Mutating a minibinder against tail completion protein gp17

The target is tail completion protein gp17 from Betaproteobacteria: MSSETELYAALSASVALAAIVSTKIYPDAIPEDKTPPAVVYQRASTDPVITISGQMMAETARFAVTSWSATREQADGAADAIVAALSVADHKPAGRSAGIDPETGLFATTIDVDWWHTF

The starting design is a 63-residue minibinder: SNERDFELAFEVSREELIENLGMSPAEAAEFDREFERIKRTYPPDAVAERSRALLELVRRFAN

In silico complex, binder last:
């Protein structure tokens, strides 16, 4: 199972998150035919764990998991549910930040998380 | 908290997980049986318990 699949499983298994965003948990971007509230996750970086002979054994992936909503309160509520879902999956956030898309007025809250994965 | 909303959210997760994790028909049937067992075991407002049980179930089907 890839790090993306593991992250998706943790997010989609969260009842609290689903109560806010339903099934709207997407890689990279919200599809054009879908509307907020929604969650987007994307891989920001990857650090391979390589043996002395150069064989890849594991990776640490940094993900940005962003909730998008028409209100700050809902974006933050969804982000709280993201943090709880990561905790159930034994991962802790590495960072949290807030933003707004000036074109749409949508509020964003982003959770950074480091994901350790062995092959 | 809204018990109806939590029940609906839990049901929505079933369909999405089966599709996105690429379960075979046999895997989906076993997943559905275990999913129904979780529903019988925990009431809709036991949100954390249902989420943990569901994640544990998903991990058994993800290779």
């Amino acid at each position: 199972m890839s790090s993306e699949t593991e992250l998706y499983a943790a997010l989609s298994a969260s009842v609290a998150l689903a109560a806010i965003v339903s099934t709207k948990i997407y890689p990279d971007a919200i599809p054009e035919d879908k509307t907020p509230p929604a969650v987007v996750y994307q891989r920001a970086s990857t650090d391979p764990v390589i043996t002395i002979s150069g064989q890849m054994m594991a990776e640490t992936a940094r993900f940005a998991v962003t909730s998008w909503s028409a209100t700050r309160e809902q974006a933050d509520g969804a982000a709280d549910a993201i943090v709880a879902a990561l905790s159930v999956a034994d991962h802790k956030p590495a960072g949290r930040s807030a933003g707004i898309d000036p074109e749409t007025g949508l509020f964003a809250t982003t959770i950074d998380v480091d994901w350790w994965h062995t092959f | 908290s809204n018990e109806r909303d939590f029940e609906l959210a839990f049901e929505v997760s079933r369909e999405e997980l089966i599709e996105n994790l690429g379960m075979s028909p046999a895997e989906a049937a076993e997943f559905d049986r275990e999913f129904e067992r979780i529903k019988r075991t925990y009431p809709p407002d036991a949100v954390a318990e249902r989420s943990r049980a569901l994640l544990e179930l998903v991990r058994r089907f993800a290779n």

Every structure and binding effect described here is a computed prediction, and nothing has been measured.

Q: In the binder's first helix, E16 hydrogen-bonds to target Y8 and lies against target T23. What does E16F do to the starting design?

A: Predicted affinity decreases sharply, and the variant cannot be placed reliably on the target. Phenylalanine cannot make the glutamate's hydrogen bond, and in this sequence its ring apparently finds nothing to compensate. The starting design remains the current lead.

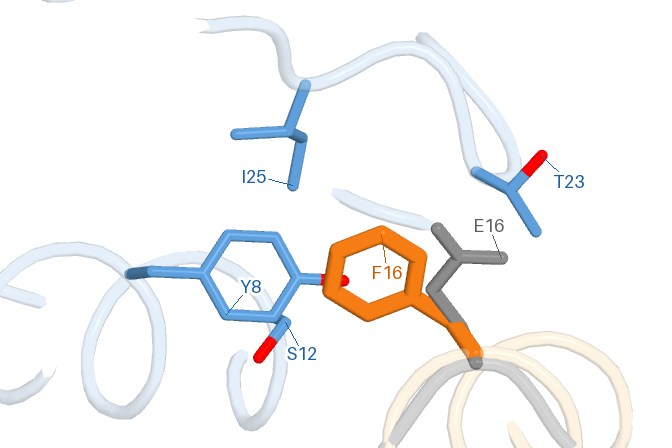
E16F is shown near target Y8, S12, T23 and I25, with the old side chain in gray, the new one in orange and target residues in blue. Here and below, any dashes link polar atoms that lie close in one sampled model; the text counts only contacts that most of the models share.

Q: One turn earlier in that helix, binder V12 also rests against target T23. What is the effect of V12S?

A: The mutation is predicted to be helpful and joins the current lead. The new serine only grazes target A18, S22 and T23. Binder L17 gains contact with target S12, while binder E16 loses its hydrogen bond to Y8. A small polar residue may suit the neighboring target hydroxyls better than valine does, letting the helix settle differently.

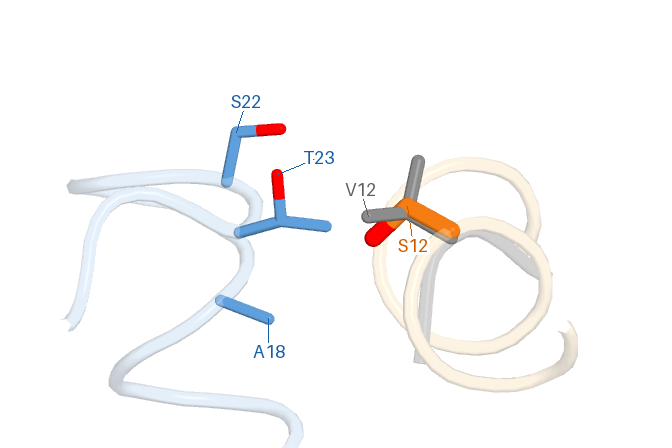
V12S is shown with target A18, S22 and T23.

Q: With V12S in place, binder E16 keeps only its contact with target T23. How does E16F fare here?

A: It is predicted to be very harmful, leaving no dependable binding arrangement. The current lead already lacks the hydrogen bond to Y8, so losing that bond cannot be the whole explanation. The ring may have no comfortable place with the helix seated as it is.

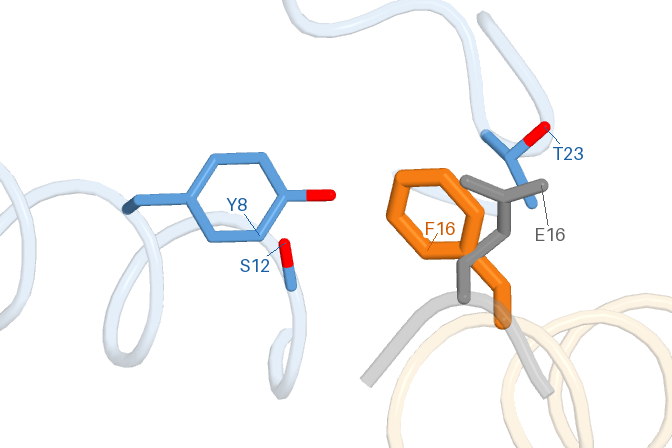
E16F is shown with target Y8, S12 and T23.

Q: Binder L21, late in the first helix, brushes target T5 and Y8. What follows from L21E?

A: Predicted affinity decreases steeply, and the binder's position becomes uncertain. Such light contacts do little to explain so large an effect. Leucine may shelter the edge of the interface or support the binder's own fold, jobs for which a charged glutamate is poorly suited.

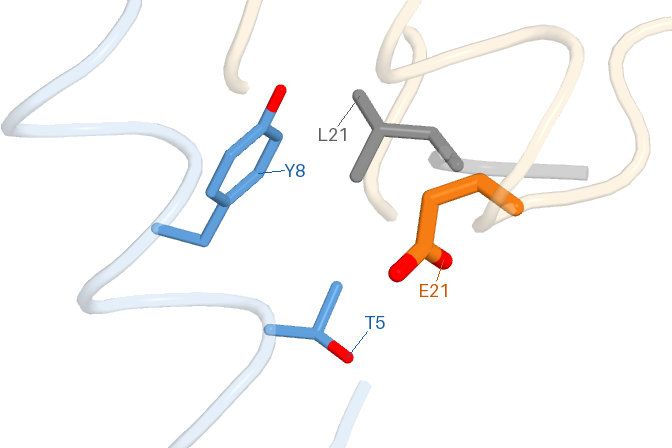
L21E is shown with target T5 and Y8.

Q: In the binder's third helix, R50 makes only glancing contact with target V15. What happens with R50E?

A: This charge reversal is predicted to be highly harmful, and no trustworthy complex emerges. The contact with V15 does not account for that. Arginine may matter through the binder's charge balance or through interactions within the binder.

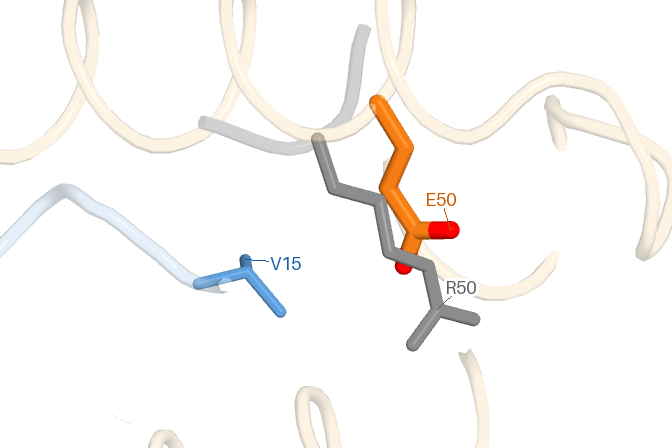
R50E is shown with target V15.

Q: The binder's last residue, N63, sits in a loop and forms a backbone-to-backbone hydrogen bond with target M1. What does N63H do?

A: Predicted affinity decreases greatly. The histidine makes no lasting contact with the target, and the binder shifts. Binder F6 and A9 leave target A19, and that alanine on the binder also leaves target A18. Binder N2 now meets target A19, while F6 reaches target A13 and S14. Histidine has the same backbone atoms as asparagine, so the lost bond probably reflects an indirect effect on how the chain end sits.

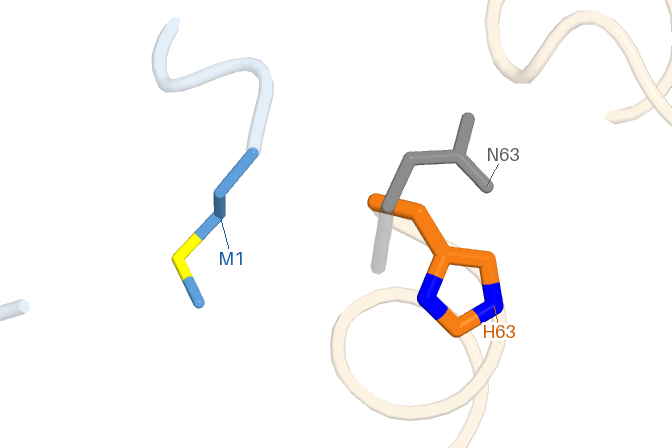
N63H is shown with target M1.

Q: The current lead still carries V12S alone, with binder E16 against target T23. What about E16W?

A: The mutation is predicted to be severely harmful, and the variant has no well-defined placement. Tryptophan is bulkier than phenylalanine, and this arrangement seems to accommodate neither ring.

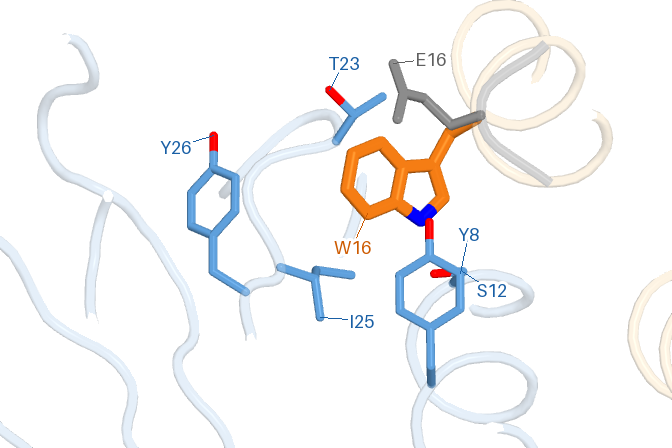
E16W is shown with target Y8, S12, T23, I25 and Y26.

Q: Binder A9, in the middle of the first helix, nestles against target A18 and A19. What is the result of A9P?

A: A large decrease in predicted affinity follows, with no credible docking. Proline lacks the backbone NH that a helix needs for its hydrogen bonds, so it probably distorts the helix just where it approaches the target closely.

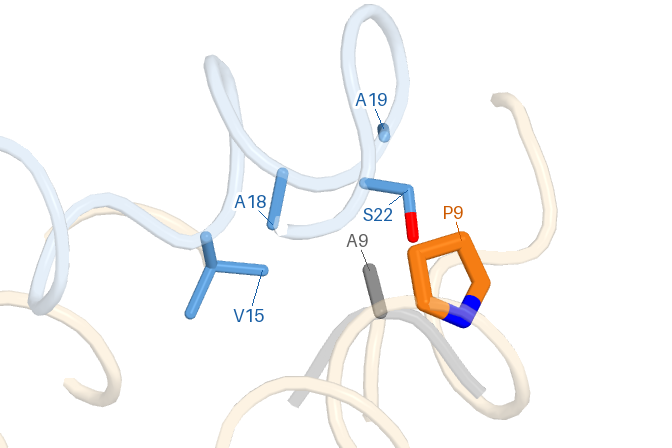
A9P is shown with target V15, A18, A19 and S22.

Q: Binder V58, in the third helix, lies against target A9. How does V58Q compare with the current lead?

A: It is predicted to be very harmful, and the binder's place on the target is left unresolved. An alanine methyl group suits a compact nonpolar partner. Glutamine is longer, and its amide would likely lose water here without finding a hydrogen bond in return.

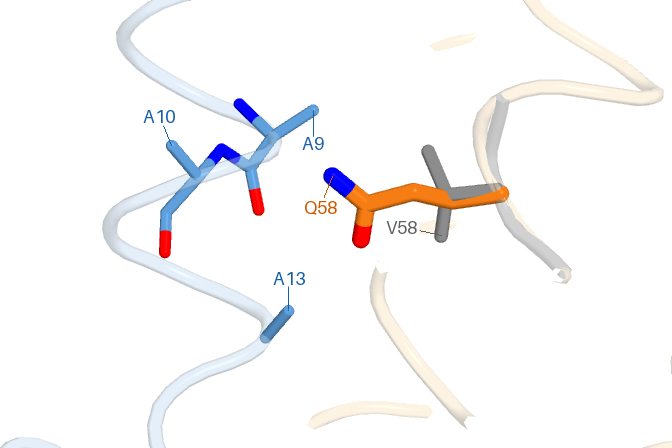
V58Q is shown with target A9, A10 and A13.

Q: Binder S13, in the first helix, hydrogen-bonds to the backbone of target S12. What does S13T do?

A: Predicted affinity increases, and the current lead becomes V12S/S13T. The threonine touches target S12 and A18 only lightly, the hydrogen bond is no longer seen, and binder L17 loses its contact with target S12. These changes do not explain the gain. The added methyl group may fill a little space or steady the local geometry.

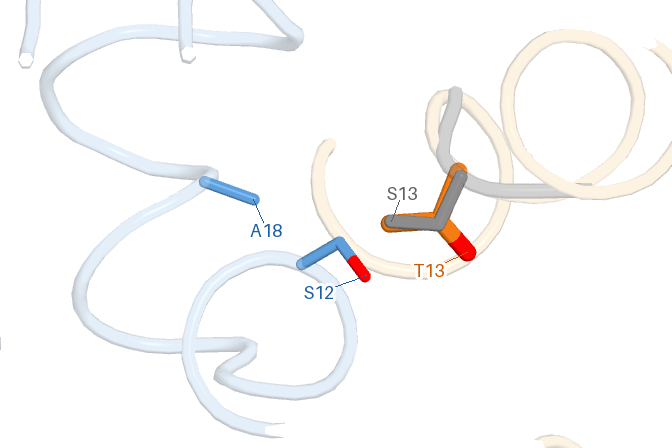
S13T is shown with target S12 and A18.

Q: In V12S/S13T, binder E16 still leans on target T23. What is the effect of E16W in this setting?

A: Predicted affinity decreases drastically, again without a reliable complex. Tryptophan fares badly with either serine or threonine at binder position 13, which suggests that its double ring is too large or the wrong shape for the site.

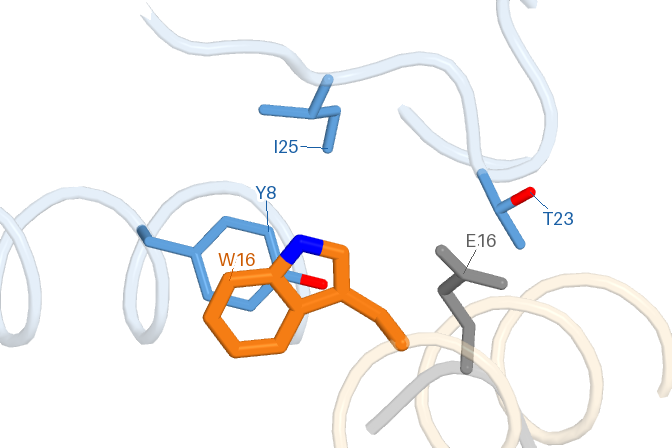
E16W is shown with target Y8, T23 and I25.

Q: Binder T13 just skims target S12 and A18. What happens with T13N?

A: The mutation is predicted to be strongly harmful, and the variant finds no settled position. Asparagine is polar too, but it reaches farther than serine or threonine and lacks their hydroxyl. The position may allow only a short side chain.

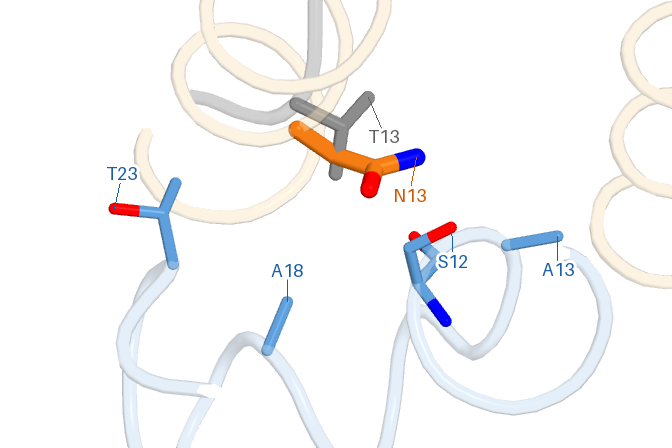
T13N is shown with target S12, A13, A18 and T23.

Q: Binder S51, in the third helix, hydrogen-bonds to the backbone at target A13 and V15. How does S51R fare?

A: Predicted affinity decreases heavily, and no convincing bound structure results. Serine can bond to the target's backbone while the two chains stay close together. A long, charged arginine probably breaks those bonds and crowds the space.

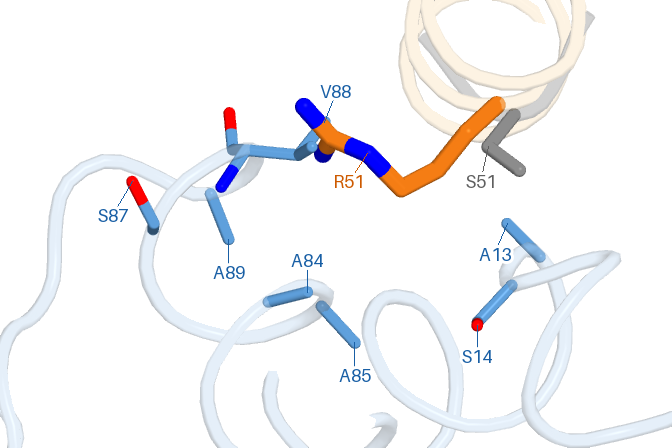
S51R is shown with target A13, S14, A84, A85, S87, V88 and A89.

Q: Early in the first helix, binder F6 covers target V15 and A19. What does F6Y do?

A: It is predicted to be very harmful, with the binding arrangement left in doubt. Tyrosine adds only a hydroxyl, but valine and alanine side chains offer it no hydrogen bond. The likely cost is crowding, or a polar group buried against a nonpolar patch.

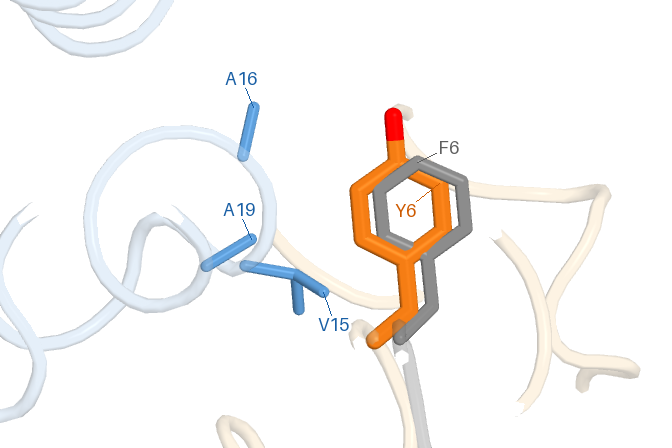
F6Y is shown with target V15, A16 and A19.

Q: Binder R52, in the third helix, lies against target V88. What is the effect of R52F?

A: Predicted affinity decreases, though more moderately, and the current lead is kept. The phenylalanine hardly reaches V88, and binder L55 loses contact with target A9. Arginine's flexible carbon chain can probably drape over the valine in a way that a rigid ring cannot.

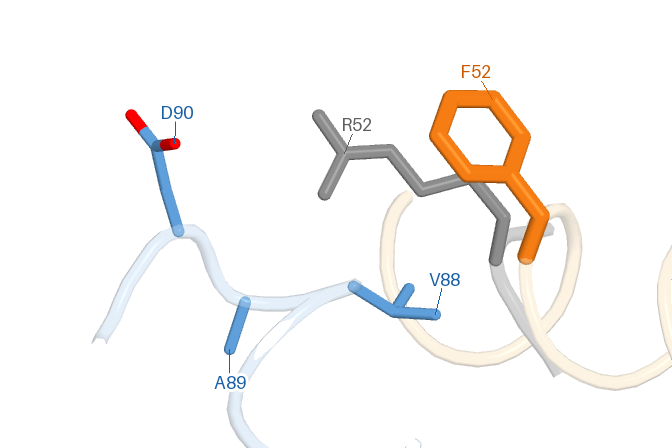
R52F is shown with target V88, A89 and D90.

Q: The current lead is V12S/S13T, with binder E16 against target T23. What does E16F do in this sequence?

A: Predicted affinity increases greatly, and the mutation is carried forward. The binder shifts, and F16 settles against target T5 and Y8. Binder D5 gains contact with target A19, and binder L8 with target S22. Binder A9 moves from target A18 and A19 to target A13, and binder F6 leaves target A19. The new ring plausibly benefits from the aromatic surface of Y8 and the methyl group of T5. The same mutation is predicted to be very harmful with V12S alone, so its benefit depends on S13T. Threonine may help the helix take the position that the ring needs.

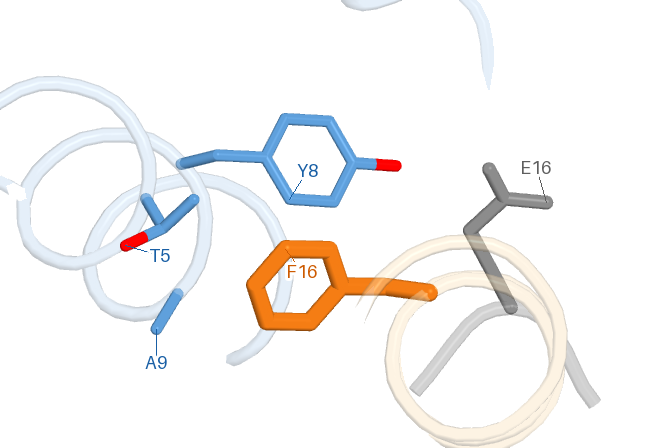
E16F is shown with target T5, Y8 and A9.

Q: In V12S/S13T/E16F, binder T13 fits against target S12 and A13. What follows from T13H?

A: The mutation is predicted to be extremely harmful, and the binder can no longer be located with confidence. A histidine ring likely needs more room than this close approach allows. Together with T13N, this points to a site for short side chains.

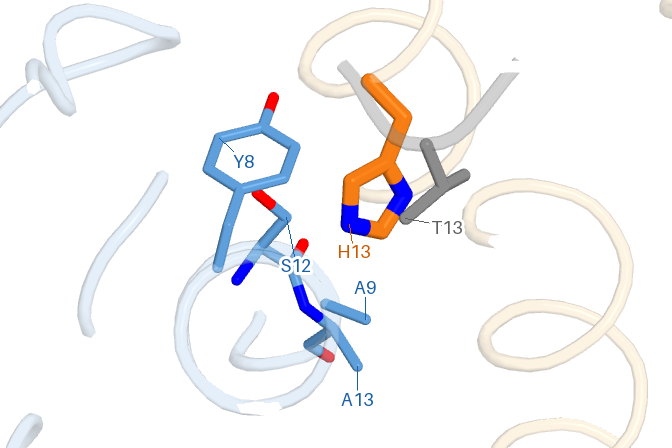
T13H is shown with target Y8, A9, S12 and A13.

Q: Binder L54, in the third helix, rests on target A13. What does L54K do?

A: Predicted affinity decreases markedly, and no reliable complex forms in the model. Lysine probably brings a charge into a nonpolar contact with no partner for it, while giving up the branched shape that lets leucine cover the alanine.

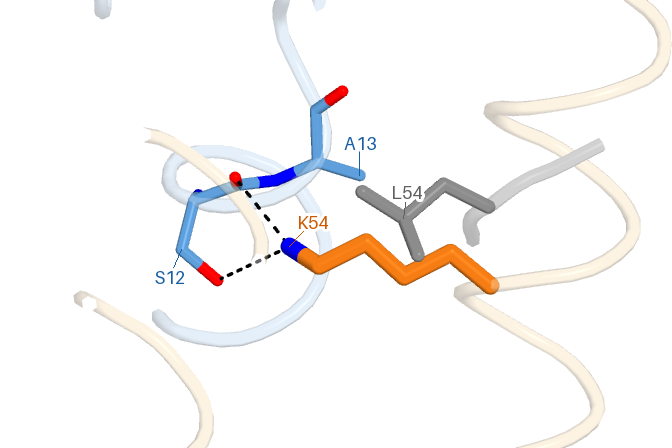
L54K is shown with target S12 and A13.

The best design overall carries V12S/S13T/E16F, and it has a confidently modelled interface and much higher predicted affinity than the start: SNERDFELAFESTREFLIENLGMSPAEAAEFDREFERIKRTYPPDAVAERSRALLELVRRFAN

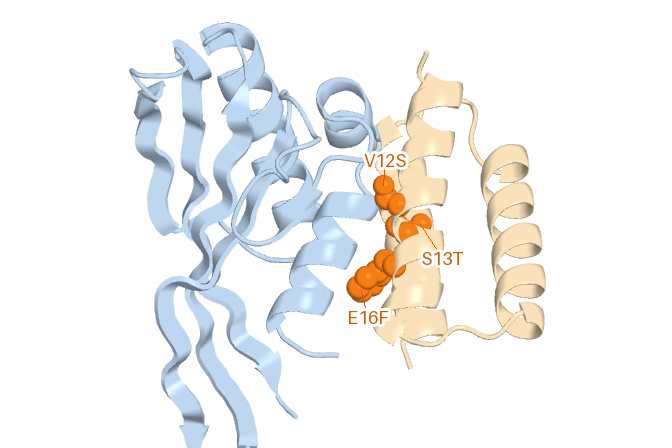
The whole final complex is shown with the target in pale blue, the binder in pale orange and the side chains that differ from the start as orange spheres.

The predictions favor a binder that lays two helices closely over the target's largely nonpolar, alanine-rich surface from T5 to A19, and that also reaches target V88 and A89. On the binder's first helix, they favor phenylalanine at 6 against target V15, alanine at 9 against target A13, a small serine at 12, and threonine at 13 against target S12 and A13. Phenylalanine at 16 suits target T5 and Y8, but is favored only in the sequence that already has threonine at 13.

On the third helix, the predictions favor serine at 51 for its hydrogen bond to the backbone of target V15, arginine at 52 against target V88, and nonpolar residues at 54 and 58. Binder L55 spans target A9, A10, A13, V88 and A89, and binder V47 covers target V15 and A16, although neither is tested by mutation.

The predictions argue against proline at binder position 9, tyrosine at 6, tryptophan at 16, phenylalanine at 52, and longer side chains at 13 or 51. They also disfavor charged or polar replacements for binder L21, L54 and V58. Binder R50 and N63 are best kept too, though their contacts do not fully explain why.